# Mutations in a minibinder against PCC1/LAGE3

The starting design is an 80-residue minibinder modelled against PCC1/LAGE3, an EKC/KEOPS complex subunit from Paragonimus westermani. Its first strand pairs with a strand of the target, while neighbouring side chains rest against the target's helices.

Target: MAHSPTAYQLGVHLQFPDERSATIALRTLSVDAPPPRSSVTQTFHQDGKSLICQCVAPLSGDSKCDPSLQLGKLRIAAHAVVDLACLVLETVEAFRSSSLNGSTN

Starting design: SRRRLRIEFFLRVDPELAGEDFPLKIRKRTLTITFLEDGVPVSFEIDPGYEDADDEASFSGRLDENGILTVVADLVLNVN

In silico complex, binder last:
Amino acid sequence: MAHSPTAYQLGVHLQFPDERSATIALRTLSVDAPPPRSSVTQTFHQDGKSLICQCVAPLSGDSKCDPSLQLGKLRIAAHAVVDLACLVLETVEAFRSSSLNGSTN
Amino acid sequence: SRRRLRIEFFLRVDPELAGEDFPLKIRKRTLTITFLEDGVPVSFEIDPGYEDADDEASFSGRLDENGILTVVADLVLNVN
Repeated sequence: MAHSPTAYQLGVHLQFPDERSATIALRTLSVDAPPPRSSVTQTFHQDGKSLICQCVAPLSGDSKCDPSLQLGKLRIAAHAVVDLACLVLETVEAFRSSSLNGSTN
Repeated sequence: SRRRLRIEFFLRVDPELAGEDFPLKIRKRTLTITFLEDGVPVSFEIDPGYEDADDEASFSGRLDENGILTVVADLVLNVN
């Protein structure tokens, strides 16, 4: 029996190298509200070193919904989460290094 | 210094694909997964978005029996 989903769901589980980085990432991502036009909803929670993001792209409201369009929205949302996670890692390390190097000047 | 970021993507897809090997194409830092939705080919691309991870990145993918596609990306980031 064929089963068509009523919404595409994409979970993004990010295993950070330390808990502090995951906490910073959670705070950063929680401040960003998704644009209304995206129709993608995101939720975040932390479990130790892991940040767990659930992205949902609904298919309701149009029985002829284009799956490629909705999957594209999920890809964009996932890409944004990954980009921000990488930025958090870069920023945390750059700040840590700057504090050590700059102080010894 | 080098930091590792492991990323797992859990995409809920058509349950009729459950239990089948899913073809994966890896091109540099982009992973493309193609599957059928009601007989129509649909593609999902994952790009980690961090260029410095290209040589160290690895991807794997698996579709489980519940119609959950898991894609794992292990990134190695050169951070200072």

Backbone hydrogen bonds join binder residues 6, 8, 10 and 12 to the target's Gln15, His13, Gly11 and Gln9. Between them, the binder's Leu5, Ile7, Phe9 and Leu11 face a hydrophobic strip that includes target Leu10, Val12, Leu14 and Val82.

Each effect reported here rests on a model's assessment of the interface, so structures and outcomes alike are computed, not measured. Every mutant is made from, and compared with, the working design, meaning the best so far. Mutated positions always belong to the binder.

Mutant 1. What follows from threonine in place of Glu37 and methionine in place of Val42? Glu37, in a loop, touches target Pro67; Val42, on strand 4, touches target Pro67 and Leu71. Result: The mutant is expected to bind about as well, and is not kept. Thr37 hydrogen-bonds to target Tyr8 instead, and Met42 adds target Ser68, with no apparent net benefit.

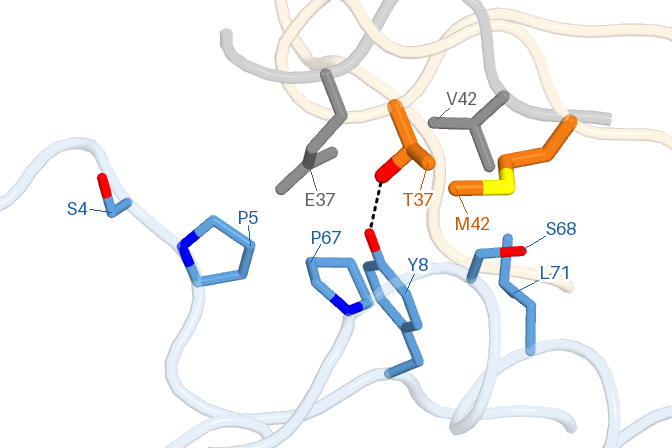
Methionine in place of Val42 and threonine in place of Glu37, with old side chains gray, new ones orange, and target residues including Tyr8, Pro67, Ser68 and Leu71 blue. Dashes in these pictures mark polar contacts in a single prediction; the discussion ignores those that don't recur across predictions.

Mutant 2. Glu8 pairs through its backbone with target His13, while Glu20 and Gly61 make no steady contact. What happens with lysine in place of Glu8, tyrosine in place of Glu20 and alanine in place of Gly61? Result: This is expected to be a stronger binder and becomes the working design. Lys8 keeps the pairing, the other two still lack steady contacts, and binder Arg3 loses its salt bridges. The contacts neither explain the gain nor single out a mutation.

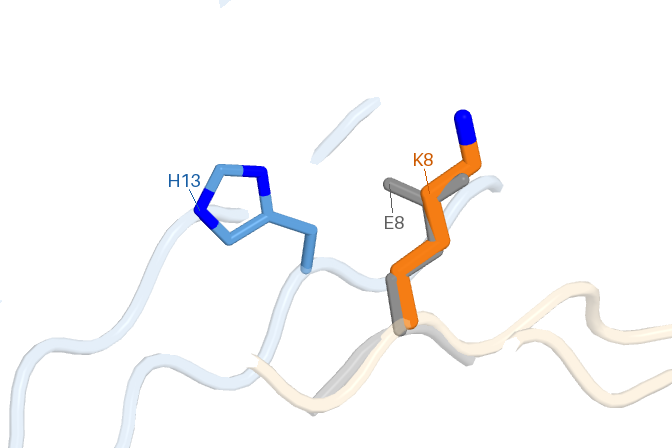
Lysine in place of Glu8, beside target His13.

Mutant 3. What comes of tyrosine in place of Phe10, valine in place of Leu17 and glutamine in place of Val79? Phe10 lies over target Gly11 and His13, Leu17 is in a loop with no steady contact, and Val79, on strand 6, meets target Cys86, Leu89 and Glu90. Result: A weaker binder is expected, and the mutant is dropped. No reliable placement emerges. Added polarity at two contact positions may contribute, but the mutations cannot be separated.

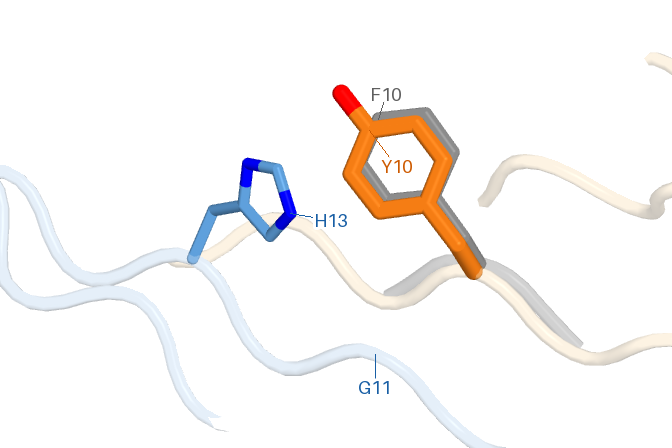
Tyrosine in place of Phe10, with target Gly11 and His13.

Mutant 4. Leu5 rests on target Leu14 and Phe16, and Ile7 on target Leu14 and Val82. How does the design respond to alanine in place of Leu5 and serine in place of Ile7? Result: It is expected to be a much weaker binder, so both mutations are discarded. The model cannot settle on a complex, probably because the short side chains leave the hydrophobic strip uncovered.

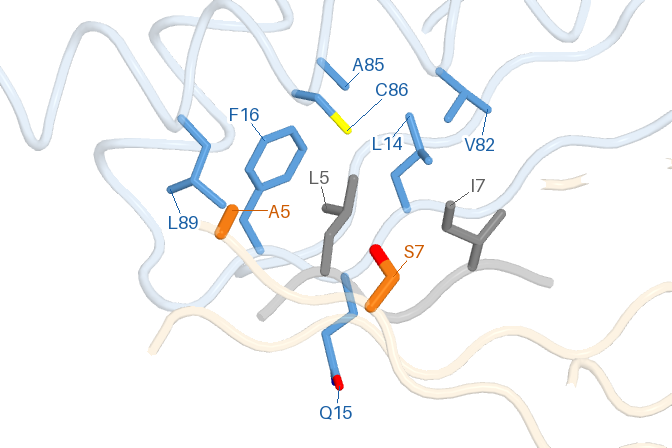
Alanine in place of Leu5 and serine in place of Ile7, laid onto the earlier pose near target Leu14, Phe16 and Val82.

Mutant 5. What about isoleucine in place of Phe10, which covers target Gly11 and His13, with glycine back in place of the noncontacting Ala61? Result: The pair is expected to give a stronger binder and is carried forward. Ile10 retains the backbone bond to target Gly11 and contact with His13. The binder shifts, bringing its Asp14 to target Pro5 and Tyr8 and drawing its Phe35 off target Leu71. Isoleucine's preference for strands may help, though either mutation could be responsible.

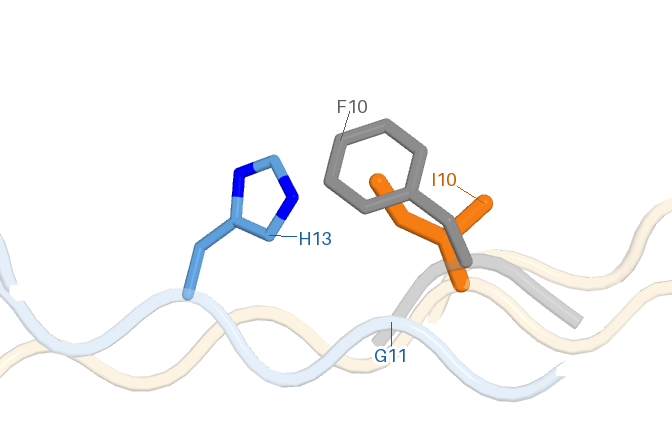
Isoleucine in place of Phe10, with target Gly11 and His13.

Mutant 6. Leu11 touches target Leu10. Tyr20, on strand 2, now lies against target Ser68 and Leu71 and hydrogen-bonds to the Ser68 backbone. What do phenylalanine in place of Leu11 and proline in place of Tyr20 do? Result: The mutant is expected to be a weaker binder and is set aside. In a shifted pose, Phe11 adds target Tyr8 and Leu71, but Pro20 has no steady partner. Losing the tyrosine, or putting proline in a strand, may outweigh the added packing.

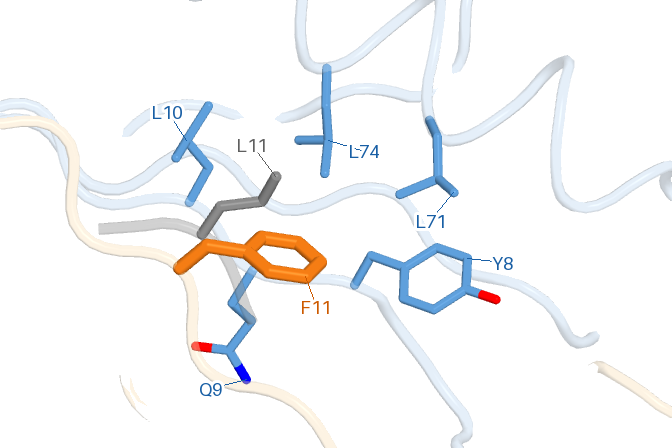
Phenylalanine in place of Leu11, near target Tyr8, Leu10 and Leu71.

Mutant 7. What is the effect of leucine in place of Phe9 and glutamine in place of Glu65? Phe9 contacts target Leu10, Val12 and Val82; Glu65, in a loop, has no steady contact. Result: Expected binding is essentially unchanged, and the working design stands. Leu9 keeps only target Val12, while binder Leu24 gains target Ala78 and His79, perhaps compensating.

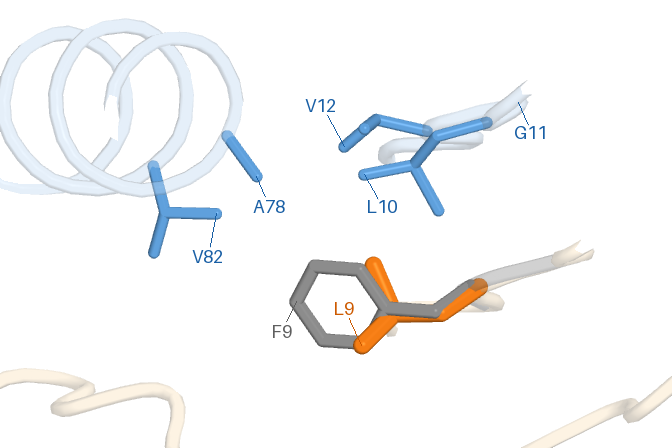
Leucine in place of Phe9, near target Leu10, Val12 and Val82.

Mutant 8. Lys8 bonds to target His13 through its backbone. What happens with glutamate back in place of Lys8? Result: The reversal is expected to make a weaker binder, so lysine stays. The backbone bond survives, but the pose shifts and binder Phe9 loses target Leu10. This isolates a preference for lysine over glutamate and suggests that lysine helped mutant 2. Charge may matter, although no side-chain contact explains it.

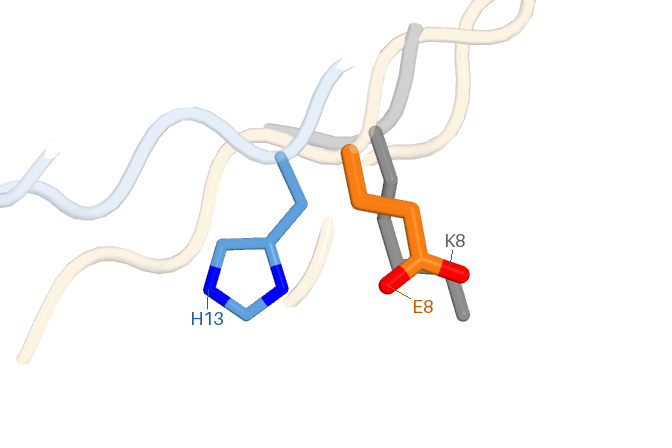
Glutamate in place of Lys8, beside target His13.

Mutant 9. How does tryptophan fare in place of Leu77, a strand 6 residue that only grazes target Cys86? Result: A much weaker binder is expected, and leucine is retained. Trp77 reaches target Leu89 and hydrogen-bonds to Glu90, but the binder moves, and its Val13 and Asp14 lose contacts near the start of the target chain. The large ring probably cannot fit without displacing the binder.

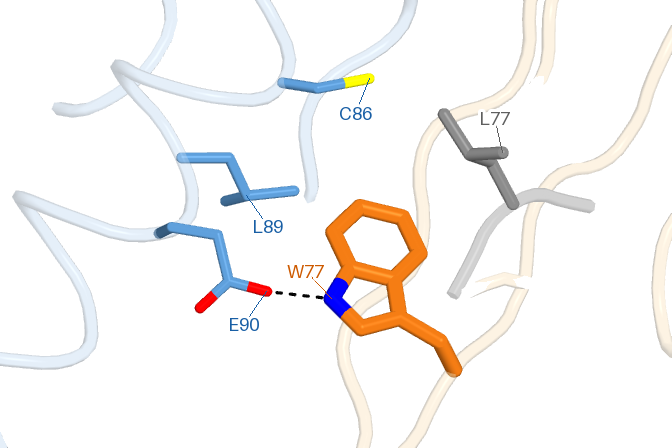
Tryptophan in place of Leu77, with the old binder laid onto the new pose near target Cys86, Leu89 and Glu90.

Mutant 10. Leu5 sits on target Leu14 and Phe16, and Leu77 brushes target Cys86. What follows from glutamate in place of Leu5 and isoleucine in place of Leu77? Result: This is expected to be a far weaker binder and is not kept. The pose shifts, Ile77 meets target Glu90 and Glu93, and backbone bonds to target His13 and Gln15 disappear. Glu5 leaves the hydrophobic patch and lies near the like-charged target Glu93, making it the likelier cause.

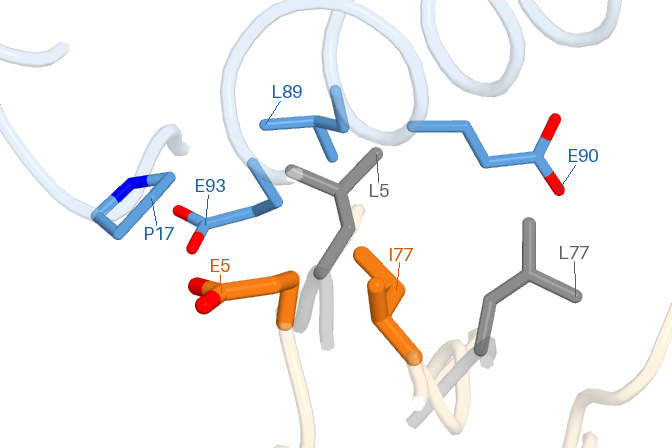
Glutamate in place of Leu5 and isoleucine in place of Leu77, with the old binder laid onto the new pose near target Pro17, Leu89, Glu90 and Glu93.

Mutant 11. What does tyrosine alone do in place of Leu5, the partner of target Leu14 and Phe16? Result: It is expected to give a much weaker binder, so Leu5 remains. Tyr5 touches target Pro17 and Leu89 instead, and binder Arg12 loses its backbone bond to target Gln9. Together with the other mutations here, this suggests a site that needs both leucine's shape and its nonpolar character.

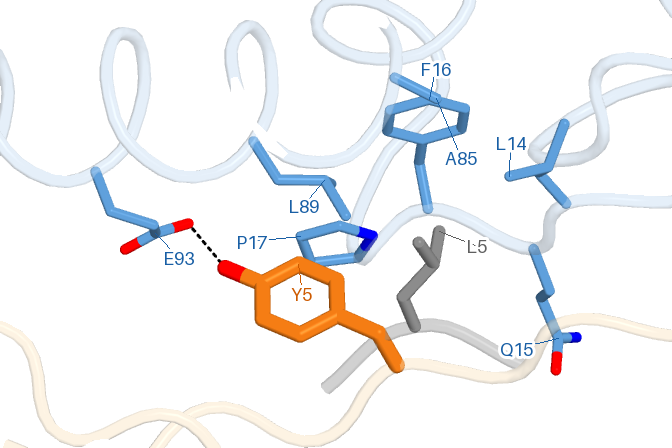
Tyrosine in place of Leu5, near target Leu14, Phe16, Pro17 and Leu89.

Mutant 12. Arg3 lies against target Glu93, and Arg6 pairs with the backbone of target Gln15. What changes with asparagine in place of each? Result: The expected binding is about the same, and neither mutation is adopted. Asn3 makes only glancing contact with target Leu89 and Glu93; Asn6 keeps the pairing and adds a hydrogen bond to Gln15. Neither arginine appears essential.

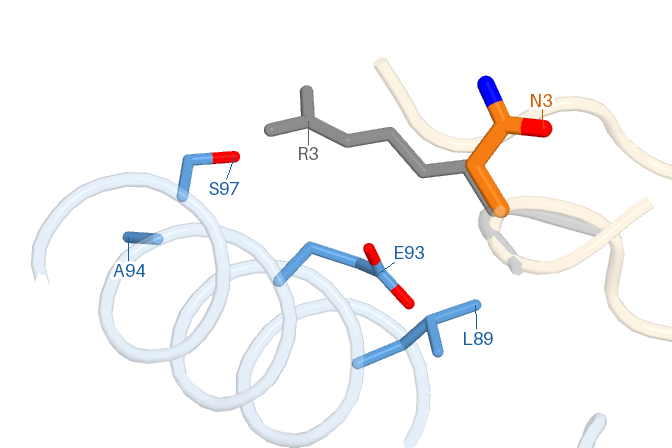
Asparagine in place of Arg3, near target Leu89 and Glu93.

Mutant 13. What comes of glutamate in place of both Pro23 and Ile68? Pro23, on strand 2, touches target Arg75, and Ile68, on strand 6, touches target Pro5. Result: The mutant is expected to be a much weaker binder and is discarded. Neither glutamate finds a steady partner, and the shifted binder loses its Tyr20 contacts with target Ser68. Charges probably substitute poorly for this nonpolar packing, though each mutation's share is unknown.

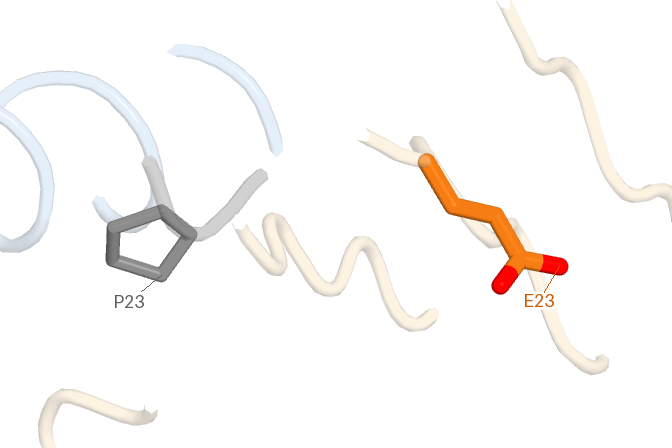
Glutamate in place of Pro23, with the old binder laid onto the new pose and no target residue close enough to draw.

Mutant 14. Arg27, in a loop, lies along target Cys86 and forms a salt bridge with target Glu90. What happens with isoleucine in place of Arg27? Result: A weaker binder is expected, so arginine stays. Ile27 has no steady contact, and the pose shifts. The shorter, uncharged side chain presumably lacks both the reach and the attraction that hold this loop to the helix.

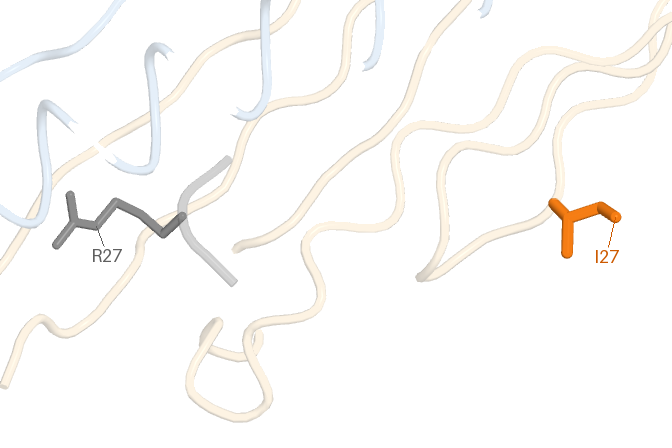
Isoleucine in place of Arg27, with the old binder laid onto the new pose and no target residue close enough to draw.

Mutant 15. How does methionine fare in place of Arg3, which rests against target Glu93? Result: This is expected to be a much stronger binder and becomes the working design. Met3 touches target Pro17 as well as Glu93, and binder Ser1 hydrogen-bonds to Glu93, although some contacts with target Gln9 and Leu10 are lost. Asparagine brought no gain in mutant 12, so a long nonpolar side chain probably matters more than simply removing the charge.

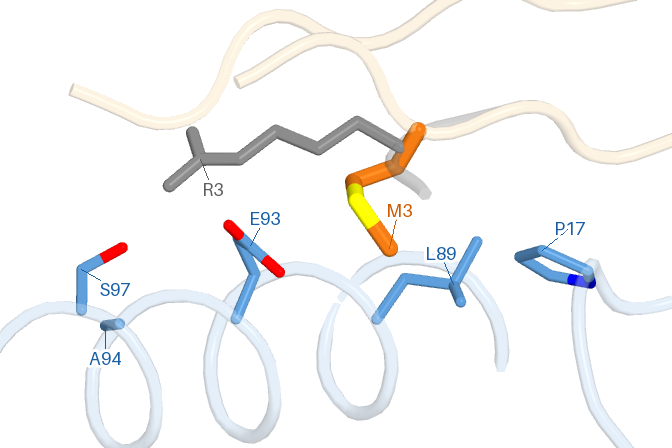
Methionine in place of Arg3, near target Pro17, Leu89 and Glu93.

Mutant 16. What follows from threonine in place of Leu5, methionine in place of Ile10 and phenylalanine in place of Val79? Leu5 contacts target Leu14, Phe16 and Leu89; Ile10 meets target Gly11 and His13; Val79 touches target Glu90, Glu93 and Ala94. Result: The combination is expected to be a far weaker binder and is dropped. Thr5 trades its packing for a hydrogen bond to the target Gln15 backbone, and Met10 preserves its contacts. Phe79 exchanges target Ala94 for Leu89, while binder Leu77 loses its packing. Threonine is a likely contributor, but is not isolated.

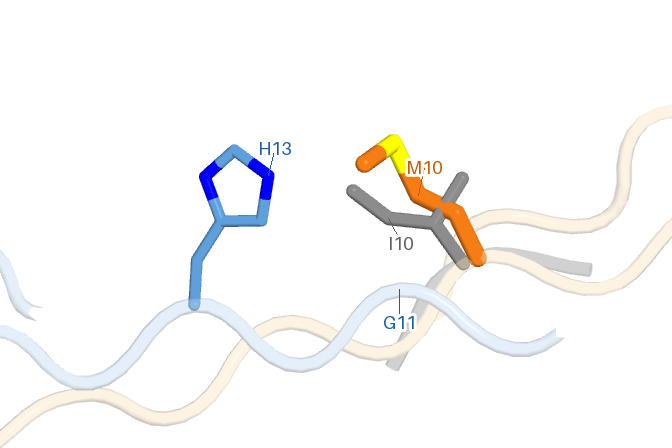
Methionine in place of Ile10, with target Gly11 and His13.

The best design overall is mutant 15, which carries Met3, Lys8, Ile10 and Tyr20 and is expected to be a much stronger binder than the start.

Final design: SRMRLRIKFILRVDPELAGYDFPLKIRKRTLTITFLEDGVPVSFEIDPGYEDADDEASFSGRLDENGILTVVADLVLNVN

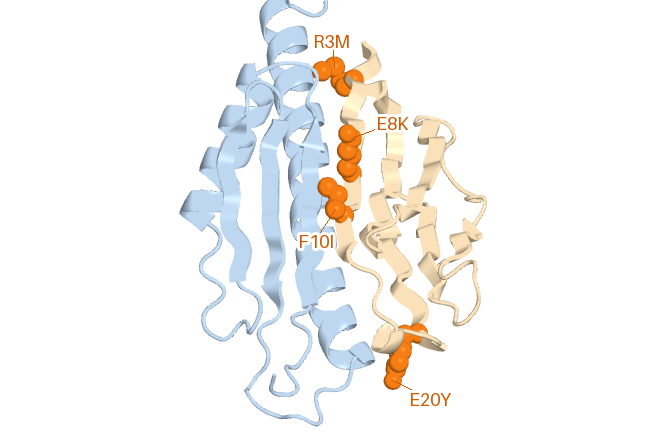
The final complex, with the target pale blue, the binder pale orange and side chains that differ from the start as orange spheres.

The predictions favor a binder strand paired with target Gly11, His13 and Gln15, with nonpolar side chains covering the adjacent strip. Leucine at binder position 5, against target Leu14, Phe16 and Leu89, is the clearest preference. Ile7 and Phe9 continue that cover, though leucine appears tolerated at 9. Position 3 favors methionine near target Pro17, and position 8 favors lysine over glutamate. Isoleucine at 10 has support only as part of a pair.

Along the target's helices, the predictions favor the binder's Arg27 opposite target Glu90 and its modestly sized Leu77 beside target Cys86 and Leu89. Binder Tyr20, Pro23 and Val79 also seem worth keeping, though none is changed alone. They disfavor small, polar or aromatic replacements at 5, tryptophan at 77, and the pair of glutamates at 23 and 68.